# A nanobody against a bacterial RRXRR domain-containing protein

An asparagine, flanked by a proline and an arginine, sits in a loop of the target, a bacterial RRXRR domain-containing protein. That loop, nearby strands and part of a helix form the site for a 122-residue nanobody. All structures here are computational predictions, and each outcome is calculated from the modelled interface rather than measured.

Target sequence: MPARRLLVNTTKRRKPLDEAERQRIKIEIDQFYARRRRIQVRQKQREHAARIRYPAGILVGITSCHFKEQVCLWVLSIEPNRGVPFDEDYAICGIDATGGYTRSVAVSIKHGTRVELIP

Starting nanobody: QVQLQESGGGLVQAGGSLRLSCAVSGSIFSLYRMDWYRQAPGKQRELVASLISGGSTYYADSVKGRFTITRDNAKNTVYLQMNSLKPEDTAVYYCHAREPDPDSPNIYNMYWGQGTQVTVSS

Here is the predicted structure of the unmutated complex.
Amino acid sequence: MPARRLLVNTTKRRKPLDEAERQRIKIEIDQFYARRRRIQVRQKQREHAARIRYPAGILVGITSCHFKEQVCLWVLSIEPNRGVPFDEDYAICGIDATGGYTRSVAVSIKHGTRVELIP
Amino acid sequence: QVQLQESGGGLVQAGGSLRLSCAVSGSIFSLYRMDWYRQAPGKQRELVASLISGGSTYYADSVKGRFTITRDNAKNTVYLQMNSLKPEDTAVYYCHAREPDPDSPNIYNMYWGQGTQVTVSS
């Protein structure tokens, strides 16, 4: 397809939004931030509970439909995600003991992820 | 393998400003998220700001409107611009990064810097 000649685009100054449009946009923005705040509150609560349930020094097994096998992790800390991304509640940070090598990893916890204590 | 080195801390009067830098050895493009944490004496470490690939950000309520996290890809560096500093901002500030594991979704290689001291005098 031959290259089209680029026309000069003269853009007129846009009319100010009318009152109803401004109000609708404001409502949508307010609703977006309210949802984001609620997600952050839920994630903070779940992160706090995880810090109690998974203290440093224990071994946990983590499974998900996305993992080929259980990830075994010596817990070092629980770290926040704070709505970034919004579908991951927190991360379990620790030393991966699944394979032959140990490494420091963070495993993000989301819906469908299961965490088991390994005695 | 990624290494993080913070700089830019120091002593500043209340109301002043500082910019912290976190130099990344290796490619900053391999990092999924970059965080700034802080830890004041006798307190638990807290998340201050986050920048995730794609541009999404987070700020703790105590710093919103005063702190800004940014990255400069050409310089392989993440910044925390801290304005209107208060004595309550006194802490060691840590850079934290997570790098995706190519073989395992939701698993990240984890890196911490050594920290830089920020002291805000009243």
């Amino acid at each position: 397809m031959p290259a089209r000649r680029l026309l000069v685009n003269t853009t007129k100054r846009r009319k100010p939004l009318d009152e109803a449009e401004r109000q609708r946009i404001k409502i949508e923005i307010d609703q977006f931030y309210a949802r984001r705040r609620r997600i952050q509150v839920r994630q903070k609560q779940r992160e706090h509970a995880a810090r109690i349930r998974y203290p440093a020094g224990i071994l946990v097994g983590i499974t998900s439909c996305h993992f080929k096998e259980q990830v075994c992790l010596w817990v070092l800390s629980i770290e926040p995600n704070r709505g970034v991304p919004f579908d991951e509640d927190y991360a379990i940070c620790g030393i991966d003991a699944t394979g032959g090598y140990t490494r420091s990893v963070a495993v993000s916890i989301k819906h469908g992820t299961r965490v088991e204590l390994i005695p | 393998q990624v290494q993080l080195q913070e700089s830019g801390g120091g002593l500043v009067q209340a109301g002043g400003s500082l910019r912290l830098s976190c130099a990344v050895s290796g490619s900053i493009f391999s990092l999924y998220r970059m965080d700034w944490y802080r830890q004041a004496p006798g307190k638990q470490r807290e998340l201050v700001a986050s920048l995730i690939s794609g541009g999404s950000t987070y700020y703790a309520d105590s710093v919103k409107g005063r702190f800004t996290i940014t990255r400069d890809n050409a310089k392989n560096t993440v910044y925390l611009q801290m304005n209107s500093l208060k004595p309550e901002d006194t802490a060691v500030y840590y850079c934290h990064a997570r790098e995706p594991d190519p073989d395992s979704p939701n698993i990240y290689n984890m890196y911490w810097g050594q920290g830089t001291q920020v002291t805000v005098s009243s």

Numbering is sequential along each chain and follows no antibody scheme. At the start, the nanobody's Arg33 and Arg98 hydrogen-bond to that asparagine, target Asn81. Of its three binding loops, CDR1 and CDR2 meet the target loop, while CDR3 pairs backbone to backbone with the target strand from Ser104 to Ser108. Each mutant is made from, and compared with, the parent sequence, meaning the best design so far.

## Tyr58→Arg and Ile107→Tyr

With Tyr58→Arg in CDR2 and Ile107→Tyr in CDR3, predicted binding is much weaker. In the parent, Tyr58 rests against target Gln40 and Arg82, and Ile107 against target Phe67, Val105 and Val107. The mutant cannot be placed reliably, so charge repulsion at the first site and crowding at the second are only possibilities.

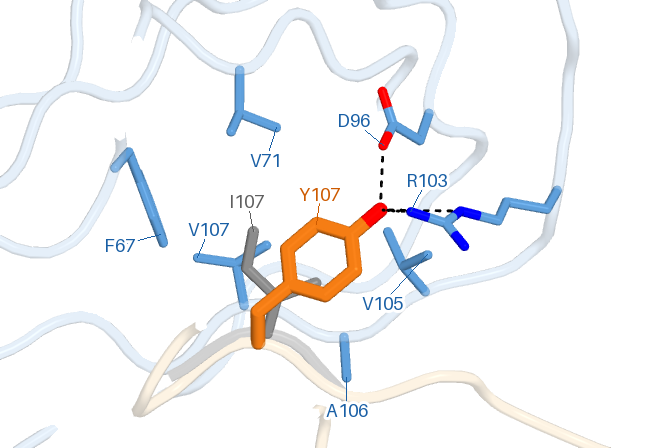
Ile107→Tyr, with the old side chain gray, the new one orange, and target residues including Phe67, Val105 and Val107 blue. Each close-up shows one of several predicted models, with close polar atoms joined by dashes; the description keeps to bonds found in a majority of the models.

## Tyr32→Leu, Ile52→Ser and Tyr108→Asp

This triple mutant is expected to be a weaker binder. Leu32 in CDR1 gives up the tyrosine's contact with target Pro85, and Ser52 in CDR2 only grazes the loop where isoleucine covered target Val84 and Pro85. Asp108 keeps its backbone hydrogen bond to target Ala106. Lost nonpolar packing plausibly outweighs gains such as a salt bridge from binder Asp61 to target Lys44.

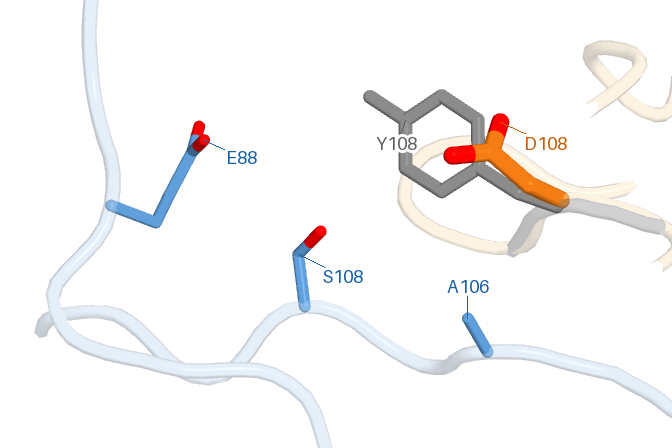
Tyr108→Asp beside target Glu88, Ala106 and Ser108.

## Tyr32→Leu and Arg33→Gln

Pairing Tyr32→Leu with Arg33→Gln in CDR1 weakens predicted binding. Leu32 again leaves target Pro85, and the shorter Gln33 lacks the arginine's hydrogen bonds to target Asn81 and the Val84 backbone. Target Arg82 gains a salt bridge with binder Asp35 but also lies near binder Arg98, where like charges may repel.

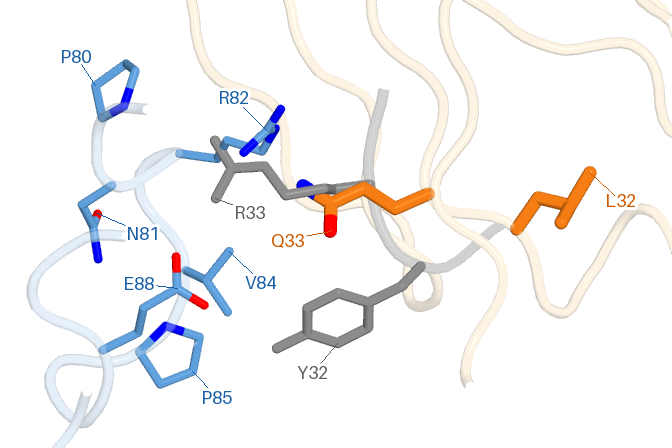
Arg33→Gln and Tyr32→Leu by target Asn81, Arg82, Val84 and Pro85.

## Arg33→Gly and Pro105→Phe

Predicted binding is far weaker after Arg33→Gly and Pro105→Phe. Phe105 in CDR3 lies against target His66, as proline did, but Gly33 has no side chain to offer the target loop. Binder Tyr58 also loses its packing, suggesting a disturbance that spreads beyond the substituted positions.

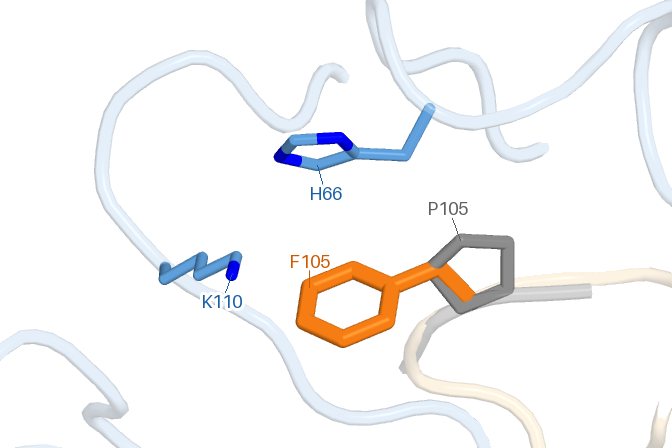
Pro105→Phe near target His66 and Lys110.

## Arg98→Gly and Tyr108→Phe

These CDR3 substitutions are expected to give a much weaker binder, and no dependable arrangement of the complex emerges. Glycine cannot replace the hydrogen bonds from Arg98 to target Asn81 and the Pro80 backbone. That seems the likelier cause, since Tyr108 bonds to the target through backbone atoms that phenylalanine shares.

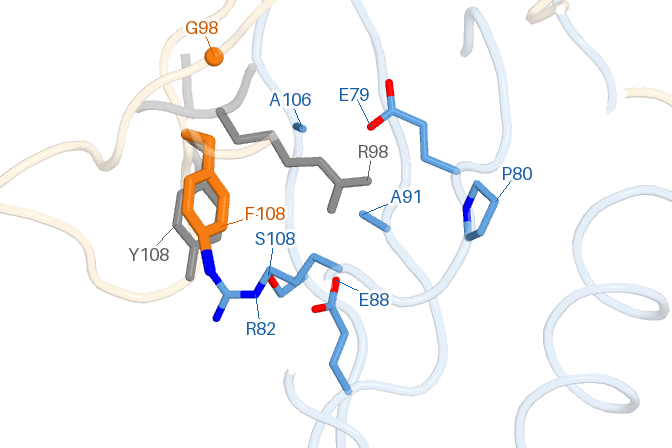
Tyr108→Phe and Arg98→Gly with target Pro80, Arg82, Ala106 and Ser108.

## Ile52→Phe, Tyr58→Leu and Met110→Thr

Here predicted binding is much weaker, with no trustworthy model of the complex. In the parent, Met110 of CDR3 lies across target Cys93, Ser104 and Val105, a surface that short, polar threonine may cover poorly. The CDR2 substitutions also reshape side chains that meet the target loop, so the cause remains open.

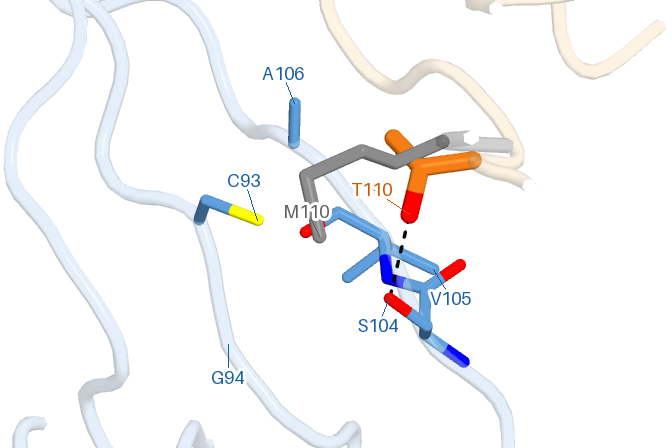
Met110→Thr beside target Cys93, Ser104 and Val105.

## Arg33→Asn, Pro105→Thr and Met110→Leu

A far weaker binder is expected from this combination. Leu110 preserves methionine's contacts and adds target Ala106, but Asn33 makes no lasting contact and Thr105 only brushes target His66 and Lys110. The nanobody shifts, and its Arg45 loses a salt bridge to target Glu79. Glutamine, glycine and asparagine have now all failed to reproduce the bonds of Arg33, suggesting that its reach and hydrogen-bond donors matter.

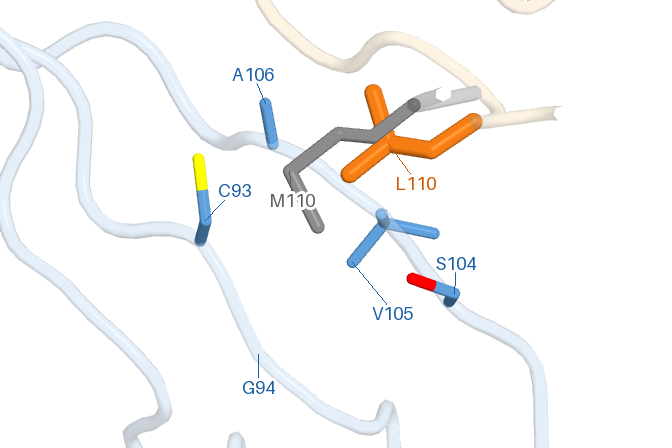
Met110→Leu with target Cys93, Ser104, Val105 and Ala106.

## Ile28→Ser and Asn106→His

Predicted binding is essentially unchanged by Ile28→Ser and Asn106→His. Position 28 in CDR1 has no stable target contact in either form. His106 in CDR3 keeps the backbone bond to target Ser108 and adds contact with target His66 and a hydrogen bond to target Glu88, while binder Ile52 slips off target Val84. The starting design remains the parent sequence.

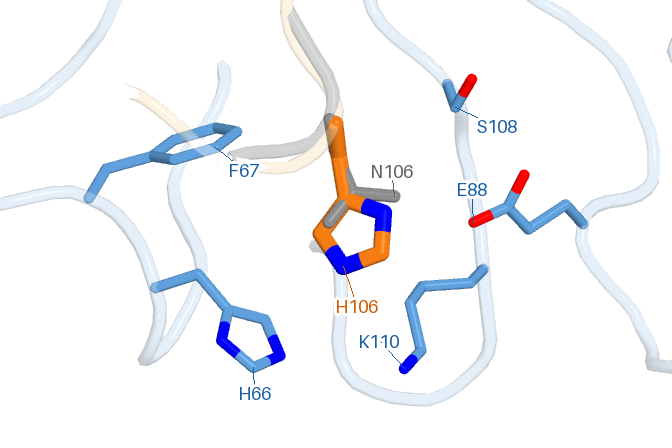
Asn106→His among target His66, Glu88, Ser108 and Lys110.

## Tyr58→His, Arg98→Phe and Ile107→Pro

This mutant is expected to be a much weaker binder, and its position on the target is uncertain. Phenylalanine lacks the side-chain donors that Arg98 directs at the target loop. Proline could distort the paired stretch of CDR3, and histidine may not match the packing of Tyr58. None of these effects is isolated.

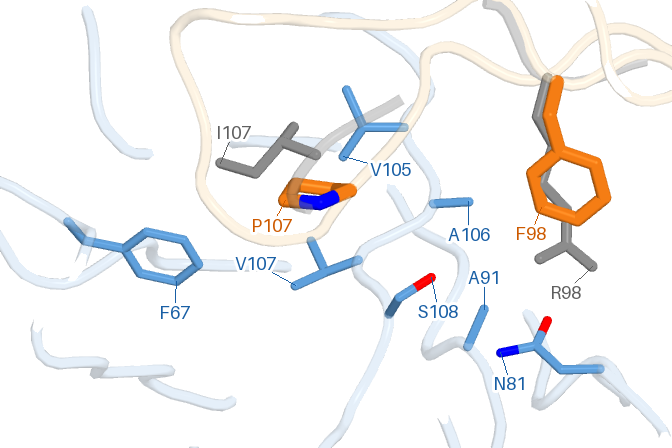
Ile107→Pro and Arg98→Phe overlaid on the parent's pose, near target Phe67, Asn81 and Val107.

## Tyr58→Arg, Arg98→Leu and Ile107→Arg

Together these substitutions make predicted binding far weaker, leaving no reliable structure to inspect. Judging from the parent, Leu98 would forfeit the hydrogen bonds to target Pro80 and Asn81. Arg107 would bring a charge to the nonpolar patch around target Phe67, where shedding its water is probably costly.

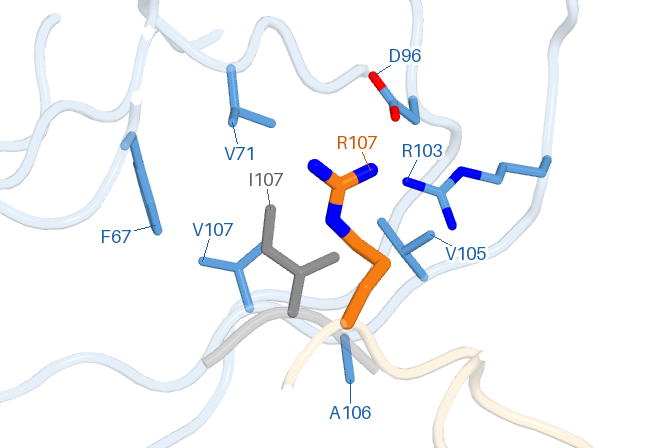
Ile107→Arg superimposed on the parent's pose, with target Phe67, Val105 and Val107.

## Ile52→Met, Ser56→Leu and Asp101→Gln

The mutant bearing these three substitutions is expected to be a stronger binder. In CDR2, Met52 maintains contact with target Val84, and Leu56 settles against that same valine, which serine scarcely reached. Binder Arg33 gains a hydrogen bond to the target Pro80 backbone. Better nonpolar coverage may more than repay the salt bridge to target Arg103 that is lost with Asp101 in CDR3. All three substitutions enter the parent sequence.

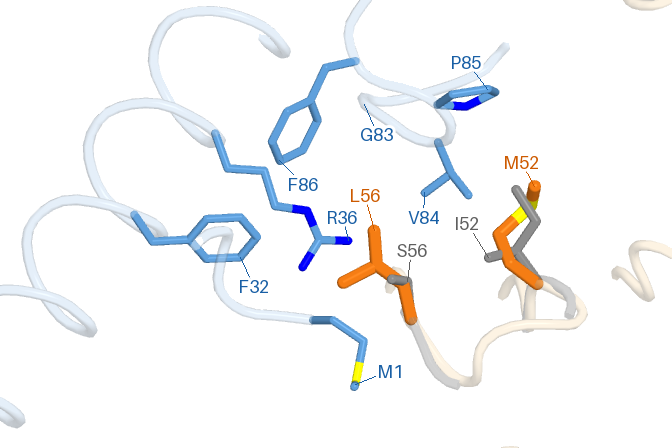
Ile52→Met and Ser56→Leu beside target Val84, Pro85 and Phe86.

## Ser50→Ile and Asn106→Tyr

Predicted binding is stronger with Ser50→Ile and Asn106→Tyr. Ile50 in CDR2 reaches target Asn81, whereas serine had no consistent contact. Tyr106 retains the backbone bond to target Ser108 and contact with target Lys110, trading target Phe67 for His66 and Glu88. Both larger side chains plausibly fill space at the interface, although their shares cannot be separated. Both are carried forward in the parent sequence.

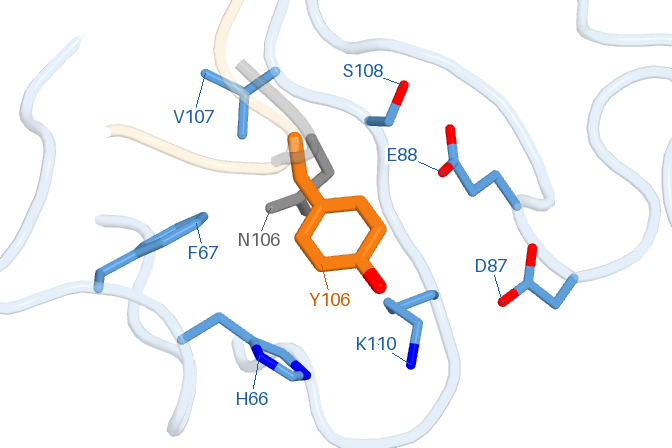
Asn106→Tyr among target His66, Glu88, Ser108 and Lys110.

## Tyr106→His, Tyr108→Asn and Asn109→Thr

These CDR3 substitutions leave predicted binding much weaker. The backbone bonds at positions 106 and 108 survive, but His106 no longer leans on target Lys110, and Asn108 loses the tyrosine's packing against target Ala106. Position 109 only skims the target before and after. The loss of the tyrosine rings may matter, though the contact changes are modest for so large an effect.

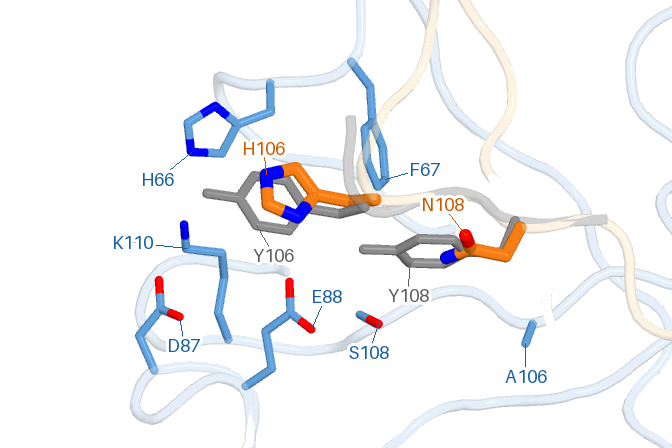
Tyr106→His and Tyr108→Asn with target His66, Glu88, Ala106 and Lys110.

## Tyr58→Gln, Tyr108→Trp and Met110→Phe

The result is expected to be a far weaker binder. Trp108 adds a hydrogen bond to target Ser108, and Gln58 forms one to target Gln40 while leaving target Arg82. However, Phe110 loses the backbone bond to target Ser104, and the backbone of binder Thr57 releases target Arg36. The new side-chain bonds apparently do not compensate.

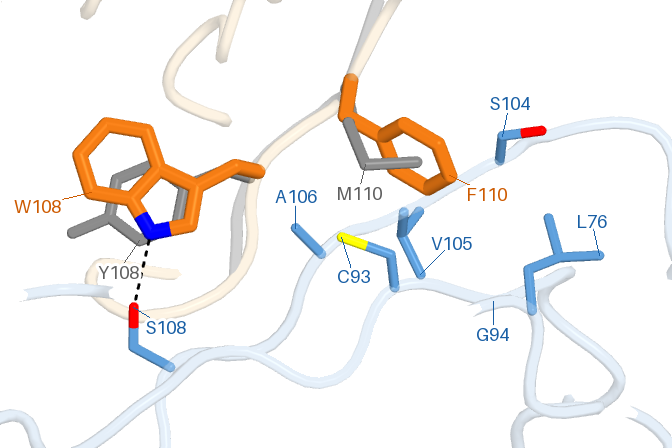
Met110→Phe and Tyr108→Trp along target Cys93, Ser104, Ala106 and Ser108.

## Ser104→Asn and Asn109→Thr

Much weaker binding is predicted for Ser104→Asn with Asn109→Thr in CDR3. Asn104 gains contact with target Phe67 and Thr109 remains marginal, but binder Met110 loses both its packing and its backbone bond with target Ser104. The end of the strand pairing may be fraying. Both mutants containing Thr109 fare badly, yet neither tests it alone.

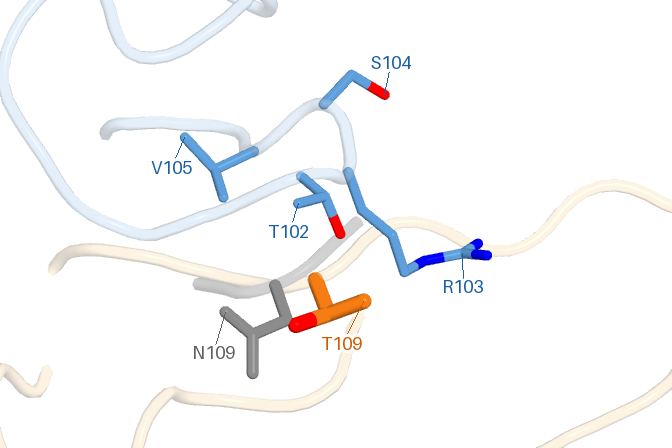
Asn109→Thr near target Arg103, Ser104 and Val105.

## Arg33→Gln, Arg98→Ala and Tyr106→His

With this set, predicted binding is far weaker, and the complex cannot be modelled with confidence. Both binder arginines that hydrogen-bond to target Pro80 and Asn81 are gone. Their removal is the more plausible cause, since His106 was tolerated earlier in place of asparagine, although losing the tyrosine may contribute.

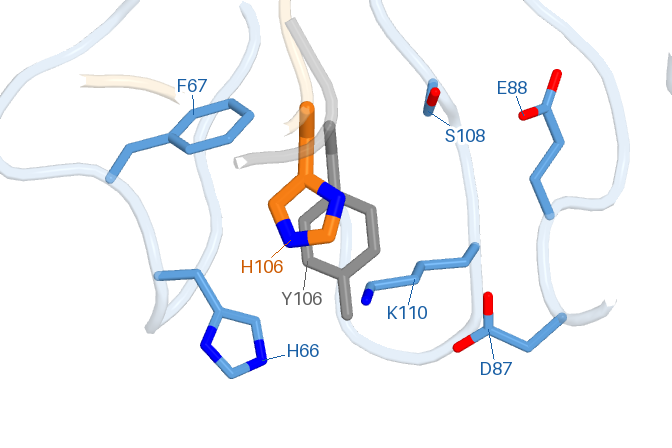
Tyr106→His beside target His66, Glu88 and Lys110.

## Leu56→Trp and Tyr58→Phe

This CDR2 pair is expected to make a much weaker binder. Trp56 touches target Val84 but lacks leucine's contact with target Phe86, and Phe58 keeps target Arg82 but loses target Gln40. Binder Met52 leaves target Pro85, and the bond from binder Thr57 to target Arg36 disappears. The bulky indole, the missing hydroxyl or both may unseat CDR2.

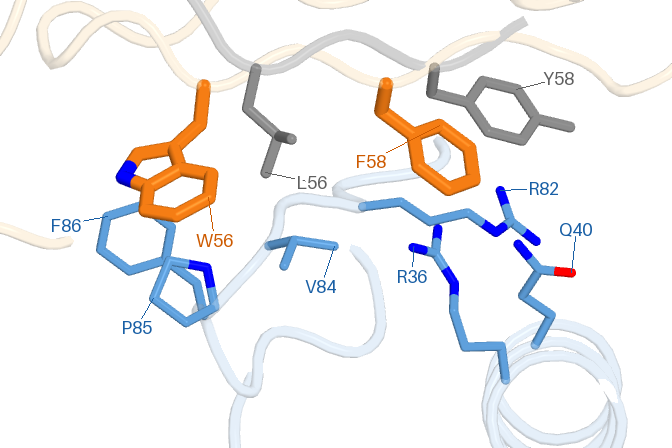
Leu56→Trp and Tyr58→Phe with target Arg36, Gln40, Arg82, Val84 and Phe86.

## The resulting design

The best design carries Ser50→Ile, Ile52→Met, Ser56→Leu, Asp101→Gln and Asn106→Tyr. Its interface is modelled with confidence, and its predicted binding is much stronger than that of the starting nanobody.

Final sequence: QVQLQESGGGLVQAGGSLRLSCAVSGSIFSLYRMDWYRQAPGKQRELVAILMSGGLTYYADSVKGRFTITRDNAKNTVYLQMNSLKPEDTAVYYCHAREPQPDSPYIYNMYWGQGTQVTVSS

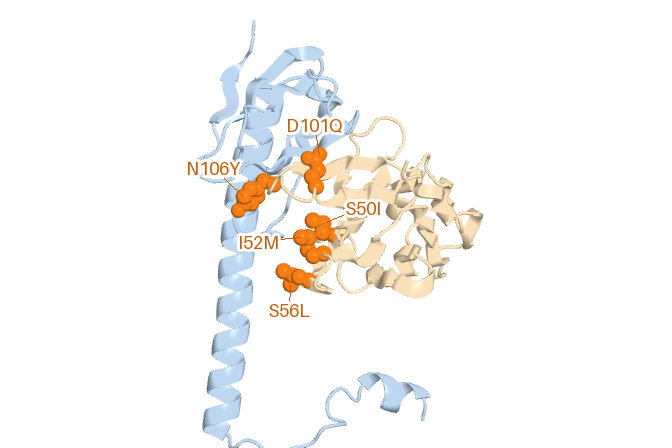
The whole final complex, with the target pale blue, the binder pale orange and the side chains that differ from the start as orange spheres.

## What this target wants from a binder

At the target loop from Pro80 to Phe86, the predictions favor long hydrogen-bond donors alongside aliphatic packing. Binder Arg33 and Arg98 supply the donors, and Ile50, Met52 and Leu56 the packing. Binder Tyr58 spans target Gln40 and Arg82, and every mutant replacing it has weaker predicted binding.

Along the target strand, the predictions favor intact backbone pairing through binder positions 106, 108 and 110. The preferred side chains are tyrosine at 106 and 108, nonpolar isoleucine at 107 facing target Phe67 and Val107, and flexible methionine at 110 over target Cys93.

They disfavor replacing either arginine, stripping nonpolar contact from target Val84 and Pro85, placing a charge or ring at binder position 107, and adding bulk at 56 or 110 or threonine at 109. Because the substitutions always come in groups, these single-position preferences are inferences. Across them, a new contact seldom appears to repay the loss of an existing hydrogen bond to backbone.